# Refining a minibinder against a plant glutaredoxin domain

The surface this binder covers, on a glutaredoxin domain-containing protein from Ranunculales, is a patch of loops bearing hydrophobic side chains and exposed backbone, flanked by helices rich in basic residues. The 92-residue minibinder lays its second and third helices across it.

Target sequence: MKCPPGGENSVVIYTTTLRGIRKTFEECNVVRSVIESHDIRVIERDISMDSGYREELRLLMGKKEVRLPLVFVKGRLIGGSDEVVKLEEEGKLDTLFVDIPNSVALFAVNQHNLILLTF

Starting binder: NELSEEEIEILEEIEEFMDELFKIPKGGNGDEQKAIIHLLKMLAKAIKEKDFDDAEFILQLLKEILEDYKDDPVYAKEYKEAKKLLKKLEKI

Predicted structure:
């Protein structure tokens, strides 16, 4: 199994919110900033808060070294911050993101849409 | 379920290390101290639950934070103590 659960139509990123892991936290922020600029469905999984996400990531990576952040696009492992930045600079991220829903539209459809849509 | 003598000793060393961390002057809002304490609590929980795959993952995060601060004179003693603890944990 090589796809993050529920990530078949999204970008899934595995990150930490622990600011004290300074270099790793900064790289997570780079990935967040780049991907957010594309206005697509992103699922972030904070491995520092949930042992289930750590186990999930270990199974996805198998024998590969796990260095955060890690980015999956529609179930495909892209890599970390260096790989994401390289693809953005080459203009290739939009191609990878084809058919991924916009993040704002998904919030409007979910369980709170009546409140958000009725002005 | 039942902890070995080695596991009990390591858990005691983790507690001692957290106590020593409270003595370090903070260079900012204590982000480094908070992260190490959080990771050590996660590590202790993983050991108590015998989830050694998770313990190894948490050790990787601890190694990353310690490498960021190995040249910081504020953390020099704690870096040395943390490396000793990590070597013991790699044996289990």
């Amino acid at each position: 199994m090589k796809c993050p659960p529920g990530g078949e139509n999204s970008v899934v990123i595995y990150t930490t919110t622990l600011r004290g892991i300074r270099k790793t936290f900064e790289e997570c922020n780079v990935v967040r900033s780049v991907i957010e600029s594309h206005d697509i469905r992103v699922i972030e999984r904070d491995i520092s808060m949930d042992s289930g996400y750590r186990e999930e990531l270990r199974l996805l990576m198998g024998k590969k070294e796990v260095r955060l952040p890690l980015v999956f696009v529609k179930g495909r492992l892209i890599g970390g911050s260096d790989e994401v930045v390289k693809l953005e600079e080459e203009g290739k991220l939009d191609t990878l993101f084809v058919d991924i829903p916009n993040s704002v539209a998904l919030f409007a459809v979910n369980q709170h849409n009546l409140i958000l849509l009725t002005f | 379920n039942e902890l070995s003598e080695e596991e009990i000793e390591i858990l005691e060393e983790i507690e001692e290390f957290m106590d020593e961390l409270f003595k370090i002057p903070k260079g900012g809002n204590g982000d480094e101290q908070k992260a190490i304490i959080h990771l050590l609590k996660m590590l202790a929980k993983a050991i108590k639950e015998k989830d050694f795959d998770d313990a190894e993952f948490i050790l990787q995060l601890l190694k990353e934070i310690l490498e960021d601060y190995k040249d910081d004179p504020v953390y020099a003693k704690e870096y040395k103590e943390a490396k000793k603890l990590l070597k013991k944990l790699e044996k289990i």

All structures and binding effects here are computed, with nothing measured. Each round edits the incumbent, the best design so far, and edited residues always belong to the binder.

## Round 1

Asp31 to Leu and Glu32 to Met, in helix 2, are predicted to weaken binding greatly. Asp31 forms a salt bridge with target Arg19, while Glu32 only grazes the target. Removing two acids beside a basic loop plausibly costs attraction, though the variant cannot be placed reliably. The starting design stays.

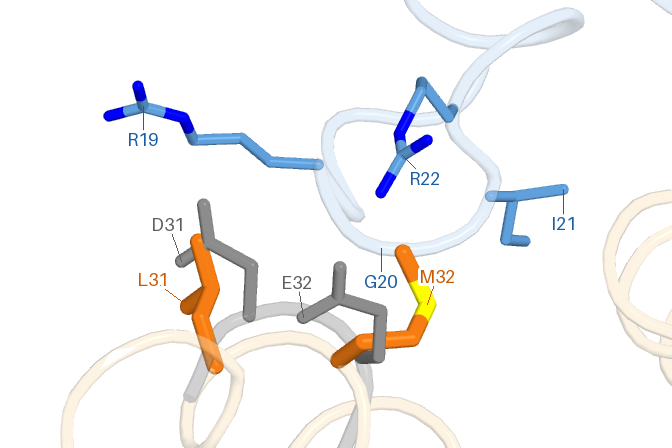
Asp31 to Leu and Glu32 to Met, overlaid on the earlier pose, with old side chains gray, new ones orange and target Arg19 through Arg22 blue. Each close-up shows one of several predicted models, with close polar atoms joined by dashes; a bond that most other predictions lack is treated as absent in the text.

## Round 2

With Phe57 to Met and Gln60 to Tyr, in helix 3, predicted affinity increases sharply. Met57 keeps the phenylalanine's packing against target Arg54, Arg58 and Val66, giving up Ile47. Where Gln60 hardly reached the target, Tyr60 lies against its Arg67 and Leu68 and hydrogen-bonds to the Leu68 backbone. The ring probably extends the interface while flexible methionine lets the helix settle, but their shares cannot be separated. Both edits carry forward.

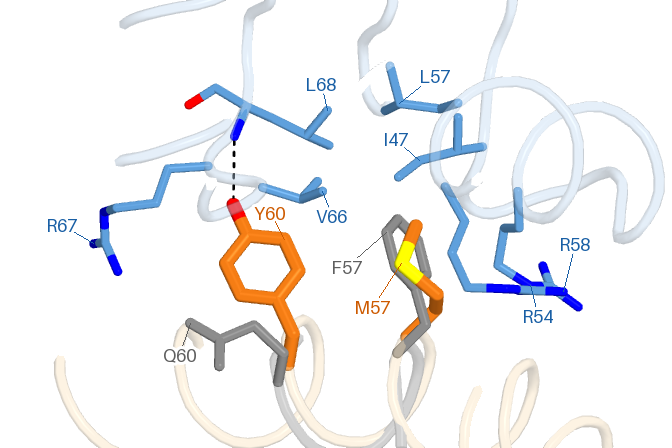
Phe57 to Met and Gln60 to Tyr, with target Arg54, Arg58 and Val66 through Leu68.

## Round 3

Glu32 to Ser in helix 2 and Asp68 to Ile in helix 3 score far below the incumbent. Position 32 remains marginal. Asp68, however, hydrogen-bonds to the backbone of target Arg22 and Lys23, whereas isoleucine merely rests on target Ile21. Those lost bonds are the likelier cost.

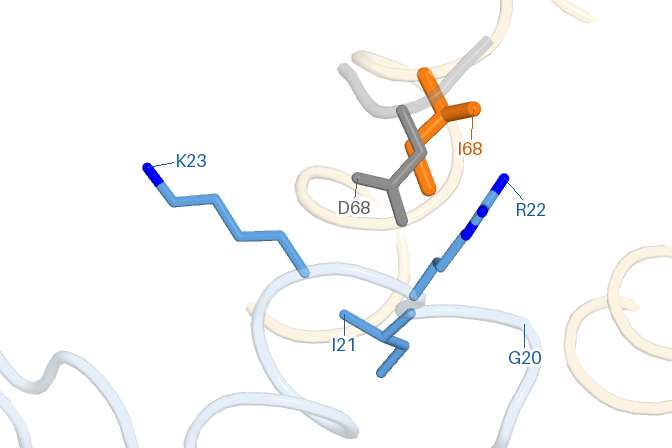
Asp68 to Ile beside target Gly20 through Lys23.

## Round 4

Glu64 to Leu and Ile65 to Leu, in helix 3, leave predicted affinity about unchanged. Position 64 trades a hydrogen bond to target Thr24 and a salt bridge to Arg67 for packing on Ile21 and Thr24. Leu65 keeps target Ile21 and adds Gly20. Packing seems to offset the polar losses, and the incumbent stays.

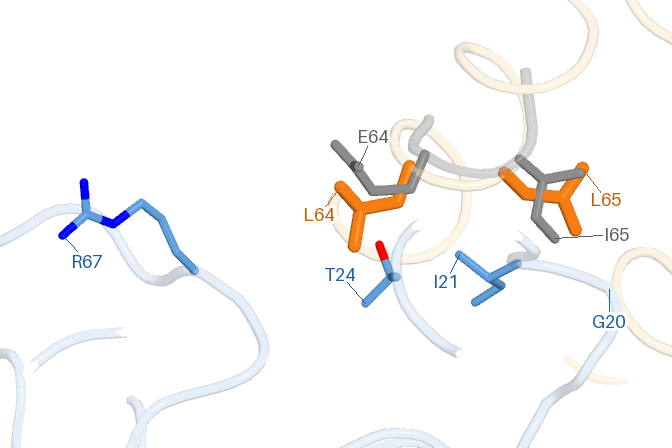
Glu64 to Leu and Ile65 to Leu, with target Ile21, Thr24 and Arg67.

## Round 5

Tyr60 to Phe and Leu61 to Met, in helix 3, score level with the incumbent and are not kept. Without the hydroxyl, Phe60 loses the bond to target Leu68 and lies along Glu65, Val66 and Arg67. Met61 exchanges target Ile21 for Ile47. The tyrosine's bond appears replaceable, at least in this pairing.

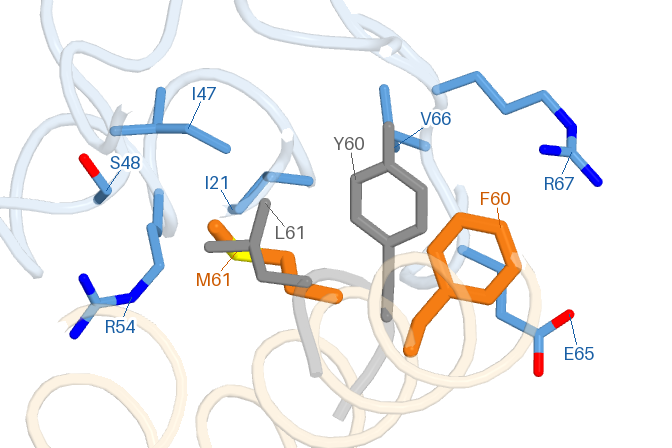
Tyr60 to Phe and Leu61 to Met, with target Ile21, Ile47 and Glu65 through Arg67.

## Round 6

The helix 3 pair Ile58 to Gln and Glu64 to Asn is computed to be highly unfavorable. In the incumbent, Ile58 leans on target Arg54 and Glu64 engages target Thr24 and Arg67. No dependable pose emerges, but unlike leucine in round 4, asparagine may offer little packing in exchange for the charge.

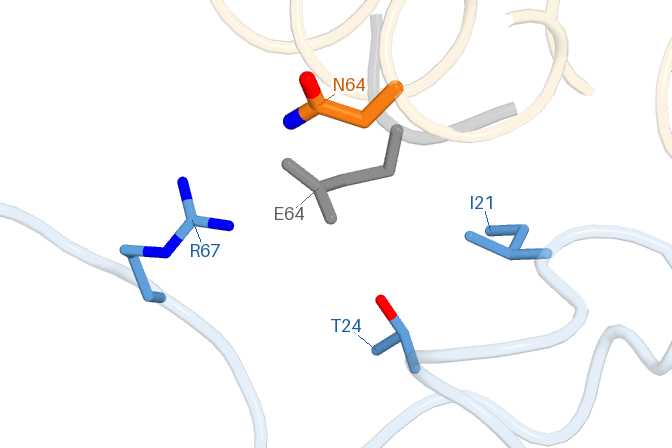
Glu64 to Asn, overlaid on the earlier pose near target Ile21, Thr24 and Arg67.

## Round 7

With Met57 to Glu and Asp68 to Glu, in helix 3, the design is expected to be a much weaker binder. Its placement is uncertain. One edit puts charge where methionine covers target Val66 and two arginines; the other lengthens the acid that holds the backbone of target Arg22 and Lys23. Either could be responsible.

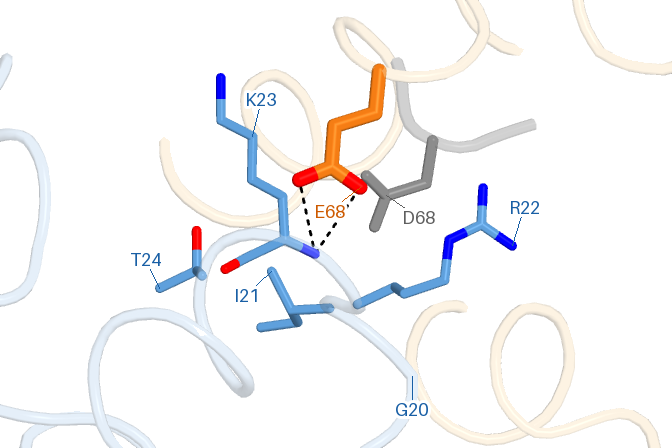
Asp68 to Glu beside target Gly20 through Thr24.

## Round 8

Predicted affinity decreases steeply with His38 to Asn in helix 2 and Tyr69 to Arg in helix 3. His38 covers target Leu18 and bonds to the Ser48 backbone; the smaller asparagine holds neither. Arg69 replaces a glancing contact with positive charge near target Arg22, so repulsion probably compounds the loss.

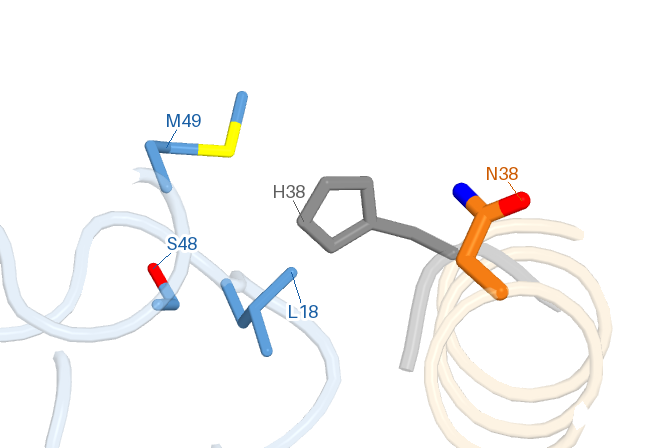
His38 to Asn, with target Leu18, Ser48 and Met49.

## Round 9

Asp54 to Asn and Met57 to Tyr, in helix 3, score far below the incumbent. The first removes the charge paired with target Arg54, and the second puts a rigid polar ring where methionine fits against target Arg54, Arg58 and Val66. Without a trustworthy pose, lost attraction and crowding remain conjectures.

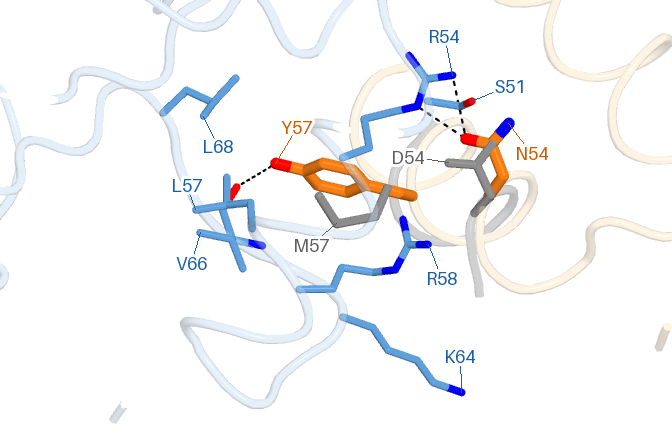
Asp54 to Asn and Met57 to Tyr near target Arg54, Arg58 and Val66.

## Round 10

Ala35 to Val in helix 2 and Asp68 to Gly in helix 3 are predicted to weaken binding severely. Glycine gives up the bonds to target Arg22 and Lys23. Val35 keeps target Leu18 but loses Gly20, and binder His38 loses both its contacts, suggesting that the added bulk may also displace helix 2.

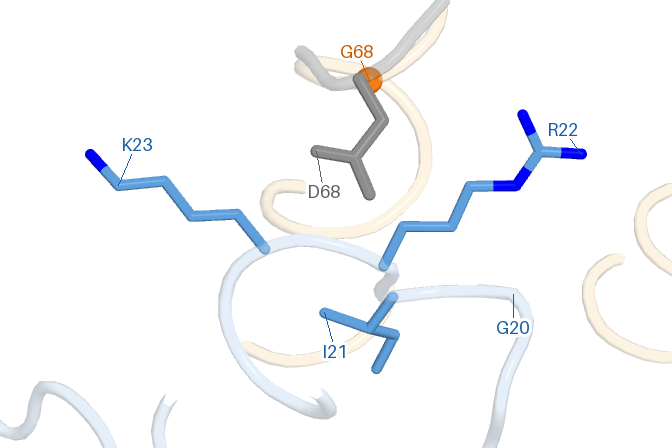
Asp68 to Gly beside target Gly20 through Lys23.

## Round 11

Met57 to Glu with Tyr69 to Phe, in helix 3, is computed to be strongly unfavorable. Glu57 gains a salt bridge to target Arg58 but leaves Val66, and Phe69 makes no lasting contact. Binder Tyr60 also releases target Leu68. Both Glu57 variants fare badly, suggesting that this position needs hydrophobic packing despite the nearby arginines.

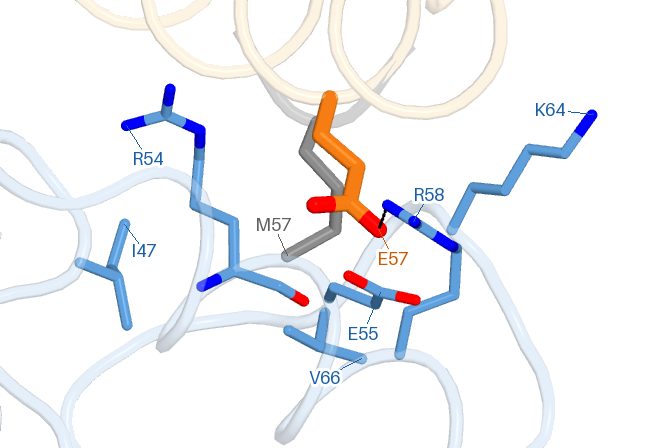
Met57 to Glu among target Arg54, Arg58, Lys64 and Val66.

## Round 12

Ala35 to Ser in helix 2 and Leu61 to Asn in helix 3 score below the incumbent. Ser35 gains a backbone hydrogen bond at target Gly20 but leaves Leu18. Asn61 only brushes target Ile47, abandoning leucine's packing on Ile21 and Ser48. The new bond apparently cannot repay the lost hydrophobic contact.

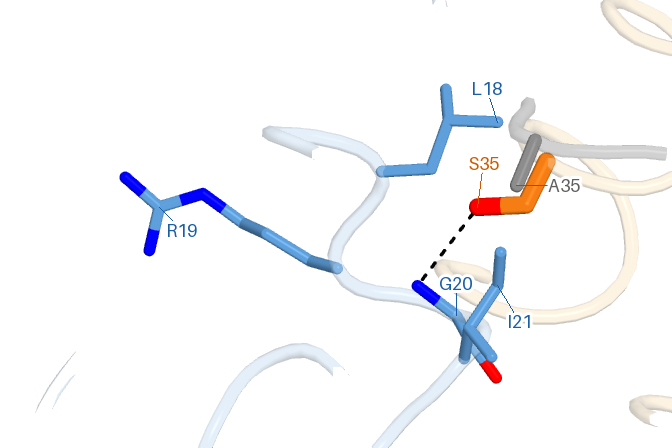
Ala35 to Ser beside target Leu18 through Ile21.

## Round 13

Glu56 to Gln in helix 3 and Tyr79 to Leu in helix 4 are predicted to strengthen binding. Neither position touches the target consistently, before or after, so the contacts do not explain the gain. An effect on the binder's own fold or charge is possible. Both edits enter the new incumbent.

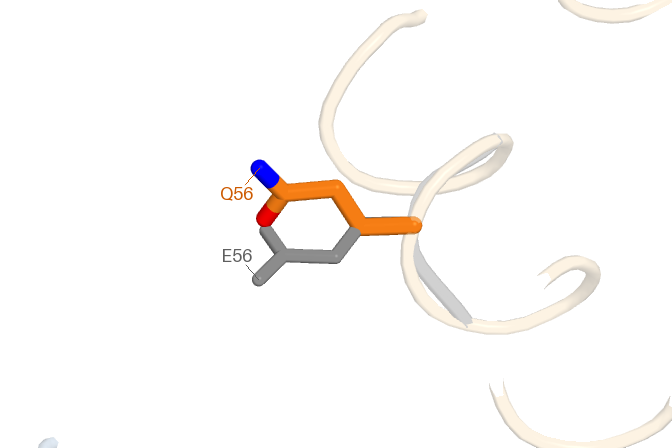
Glu56 to Gln, with no target residue near enough to draw.

## Round 14

Leu39 to Tyr and Met42 to Arg, in helix 2, are expected to make a far weaker binder. Leu39 sits against target Leu18, and Met42 against target Ser48. The variant finds no convincing placement; tyrosine may be too large here, and arginine brings positive charge toward an already basic surface.

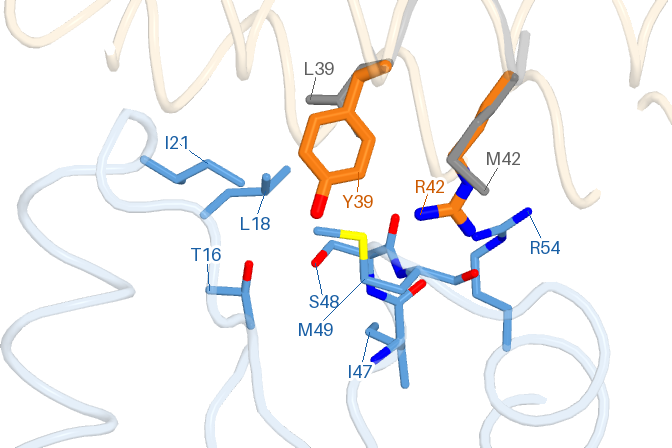
Leu39 to Tyr and Met42 to Arg, overlaid on the earlier pose near target Leu18, Ser48 and Arg54.

## Round 15

With Leu61 to Met and Asp68 to Glu, in helix 3, predicted affinity decreases. Glu68 preserves the backbone bonds to target Arg22 and Lys23, but Met61 moves from target Ile21 to Ile47, and binder Tyr60 loses target Arg67 and Leu68. The longer side chains may shift how the helix sits.

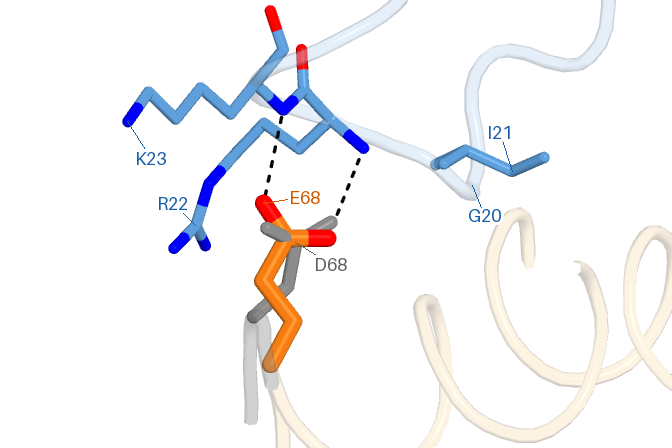
Asp68 to Glu, with target Gly20 through Lys23.

## Round 16

Ala35 to Thr in helix 2 and Asp72 to Val in a loop score far below the incumbent. Thr35 retains target Leu18 and Gly20, yet binder Asp31 loses its packing on target Arg19, and binder His38 its bond to target Ser48. Threonine may wedge the helix outward, though position 72, without steady target contact, could matter indirectly.

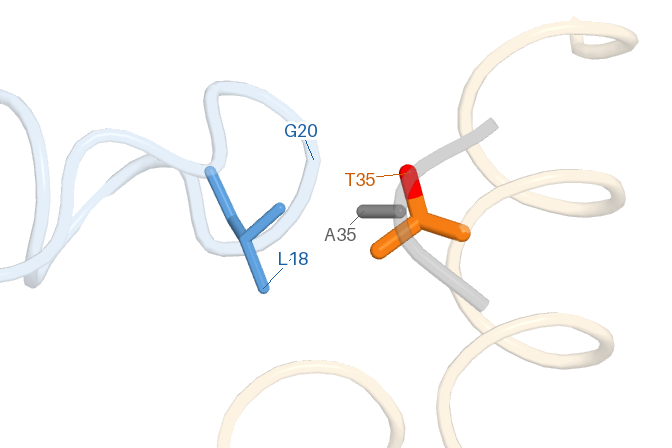
Ala35 to Thr against target Leu18 and Gly20.

## Round 17

Asp19 to Glu in helix 1 and Leu61 to Met in helix 3 are computed to be very unfavorable. Binder position 19 stays off the interface. Met61 keeps only target Ser48, while binder Met57 and Tyr60 lose target Val66 and Leu68, respectively. Methionine was tolerated alongside Phe60, so its effect may depend on its neighbors.

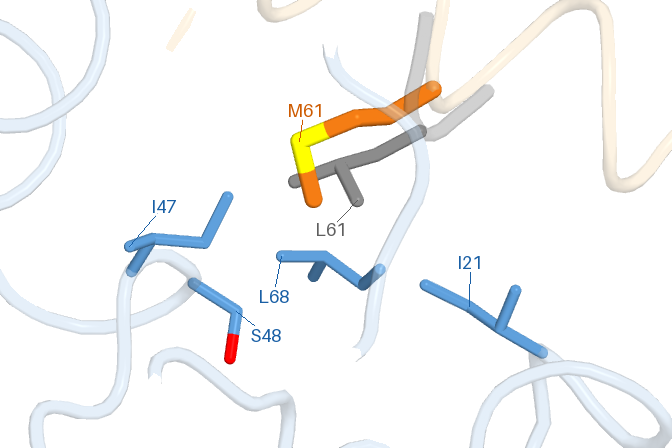
Leu61 to Met among target Ile21, Ile47, Ser48 and Leu68.

## Round 18

Combining Ala35 to Thr in helix 2 with Asp68 to Glu in helix 3 is predicted to weaken binding greatly. Both keep their partners, and Thr35 adds a bond to the target's Gly20 backbone. Yet binder His38 and Tyr60 lose their bonds to the target backbone, so local gains seem to come at the expense of overall fit.

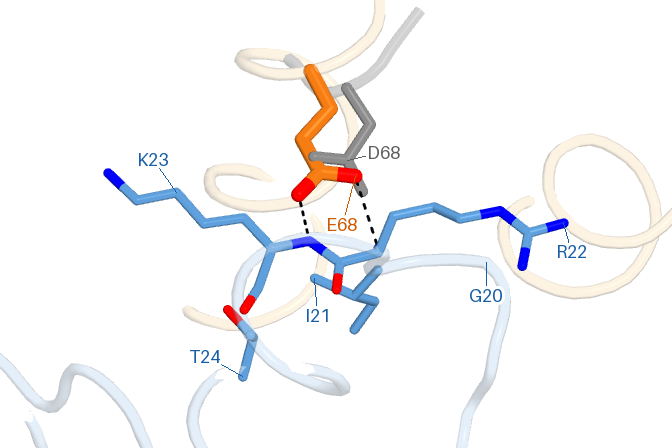
Asp68 to Glu near target Gly20 through Thr24.

## Round 19

Glu32 to Arg in helix 2 and Glu64 to Gln in helix 3 score below the incumbent. Arg32 remains peripheral. Gln64 trades the salt bridge with target Arg67 for hydrogen bonds to Thr24 and the Leu68 backbone, which binder Tyr60 releases. Both edits make the binder less negative, which probably suits this basic surface poorly.

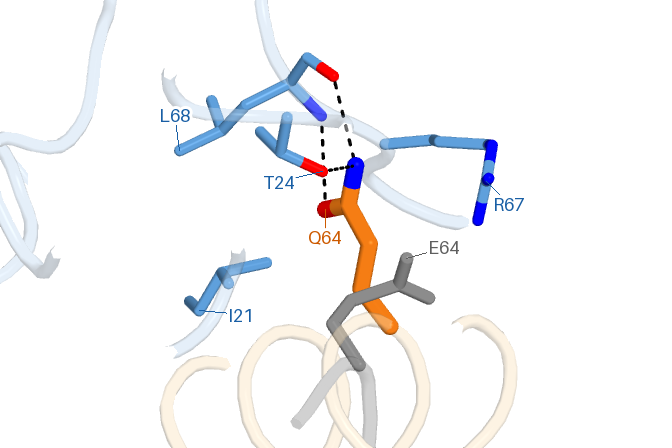
Glu64 to Gln, with target Thr24, Arg67 and Leu68.

## What this target wants

The best design is the incumbent from round 13, carrying Phe57 to Met, Gln60 to Tyr, Glu56 to Gln and Tyr79 to Leu. It scores far above the start, with a confidently predicted interface.

Final binder: NELSEEEIEILEEIEEFMDELFKIPKGGNGDEQKAIIHLLKMLAKAIKEKDFDDAQMILYLLKEILEDYKDDPVYAKELKEAKKLLKKLEKI

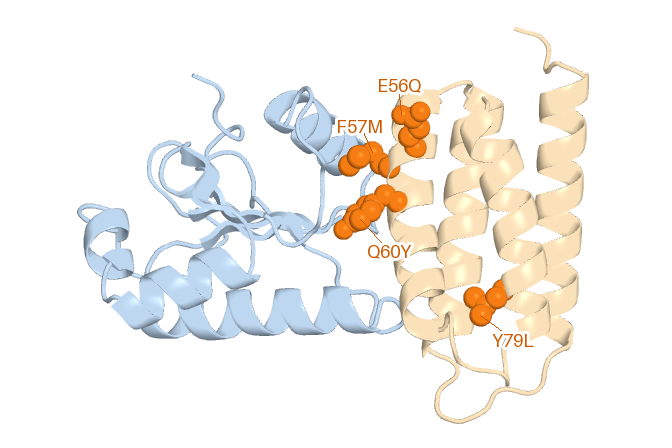
The final complex, with the target pale blue, the binder pale orange and the changed side chains as orange spheres.

Since the edits come in pairs, preferences at single positions are inferences. On binder helix 3, the predictions favor flexible, hydrophobic Met57 against target Val66 and the nearby arginines, an aromatic ring at 60 beside target Arg67, and Leu61 and an aliphatic residue at 65 over target Ile21. Short acids flank this core: binder Asp54 pairs with target Arg54, and binder Asp68 holds the backbone of target Arg22 and Lys23. Binder position 64 accepts glutamate or, alongside Leu65, leucine.

On helix 2, they favor Asp31 near target Arg19, a small Ala35 against target Leu18 and Gly20, and His38, Leu39 and Met42 covering target Leu18 and Ser48. They disfavor enlarging position 35, putting polar side chains at 57 or 61, lengthening or removing the acid at 68, and adding positive charge near the target's arginines.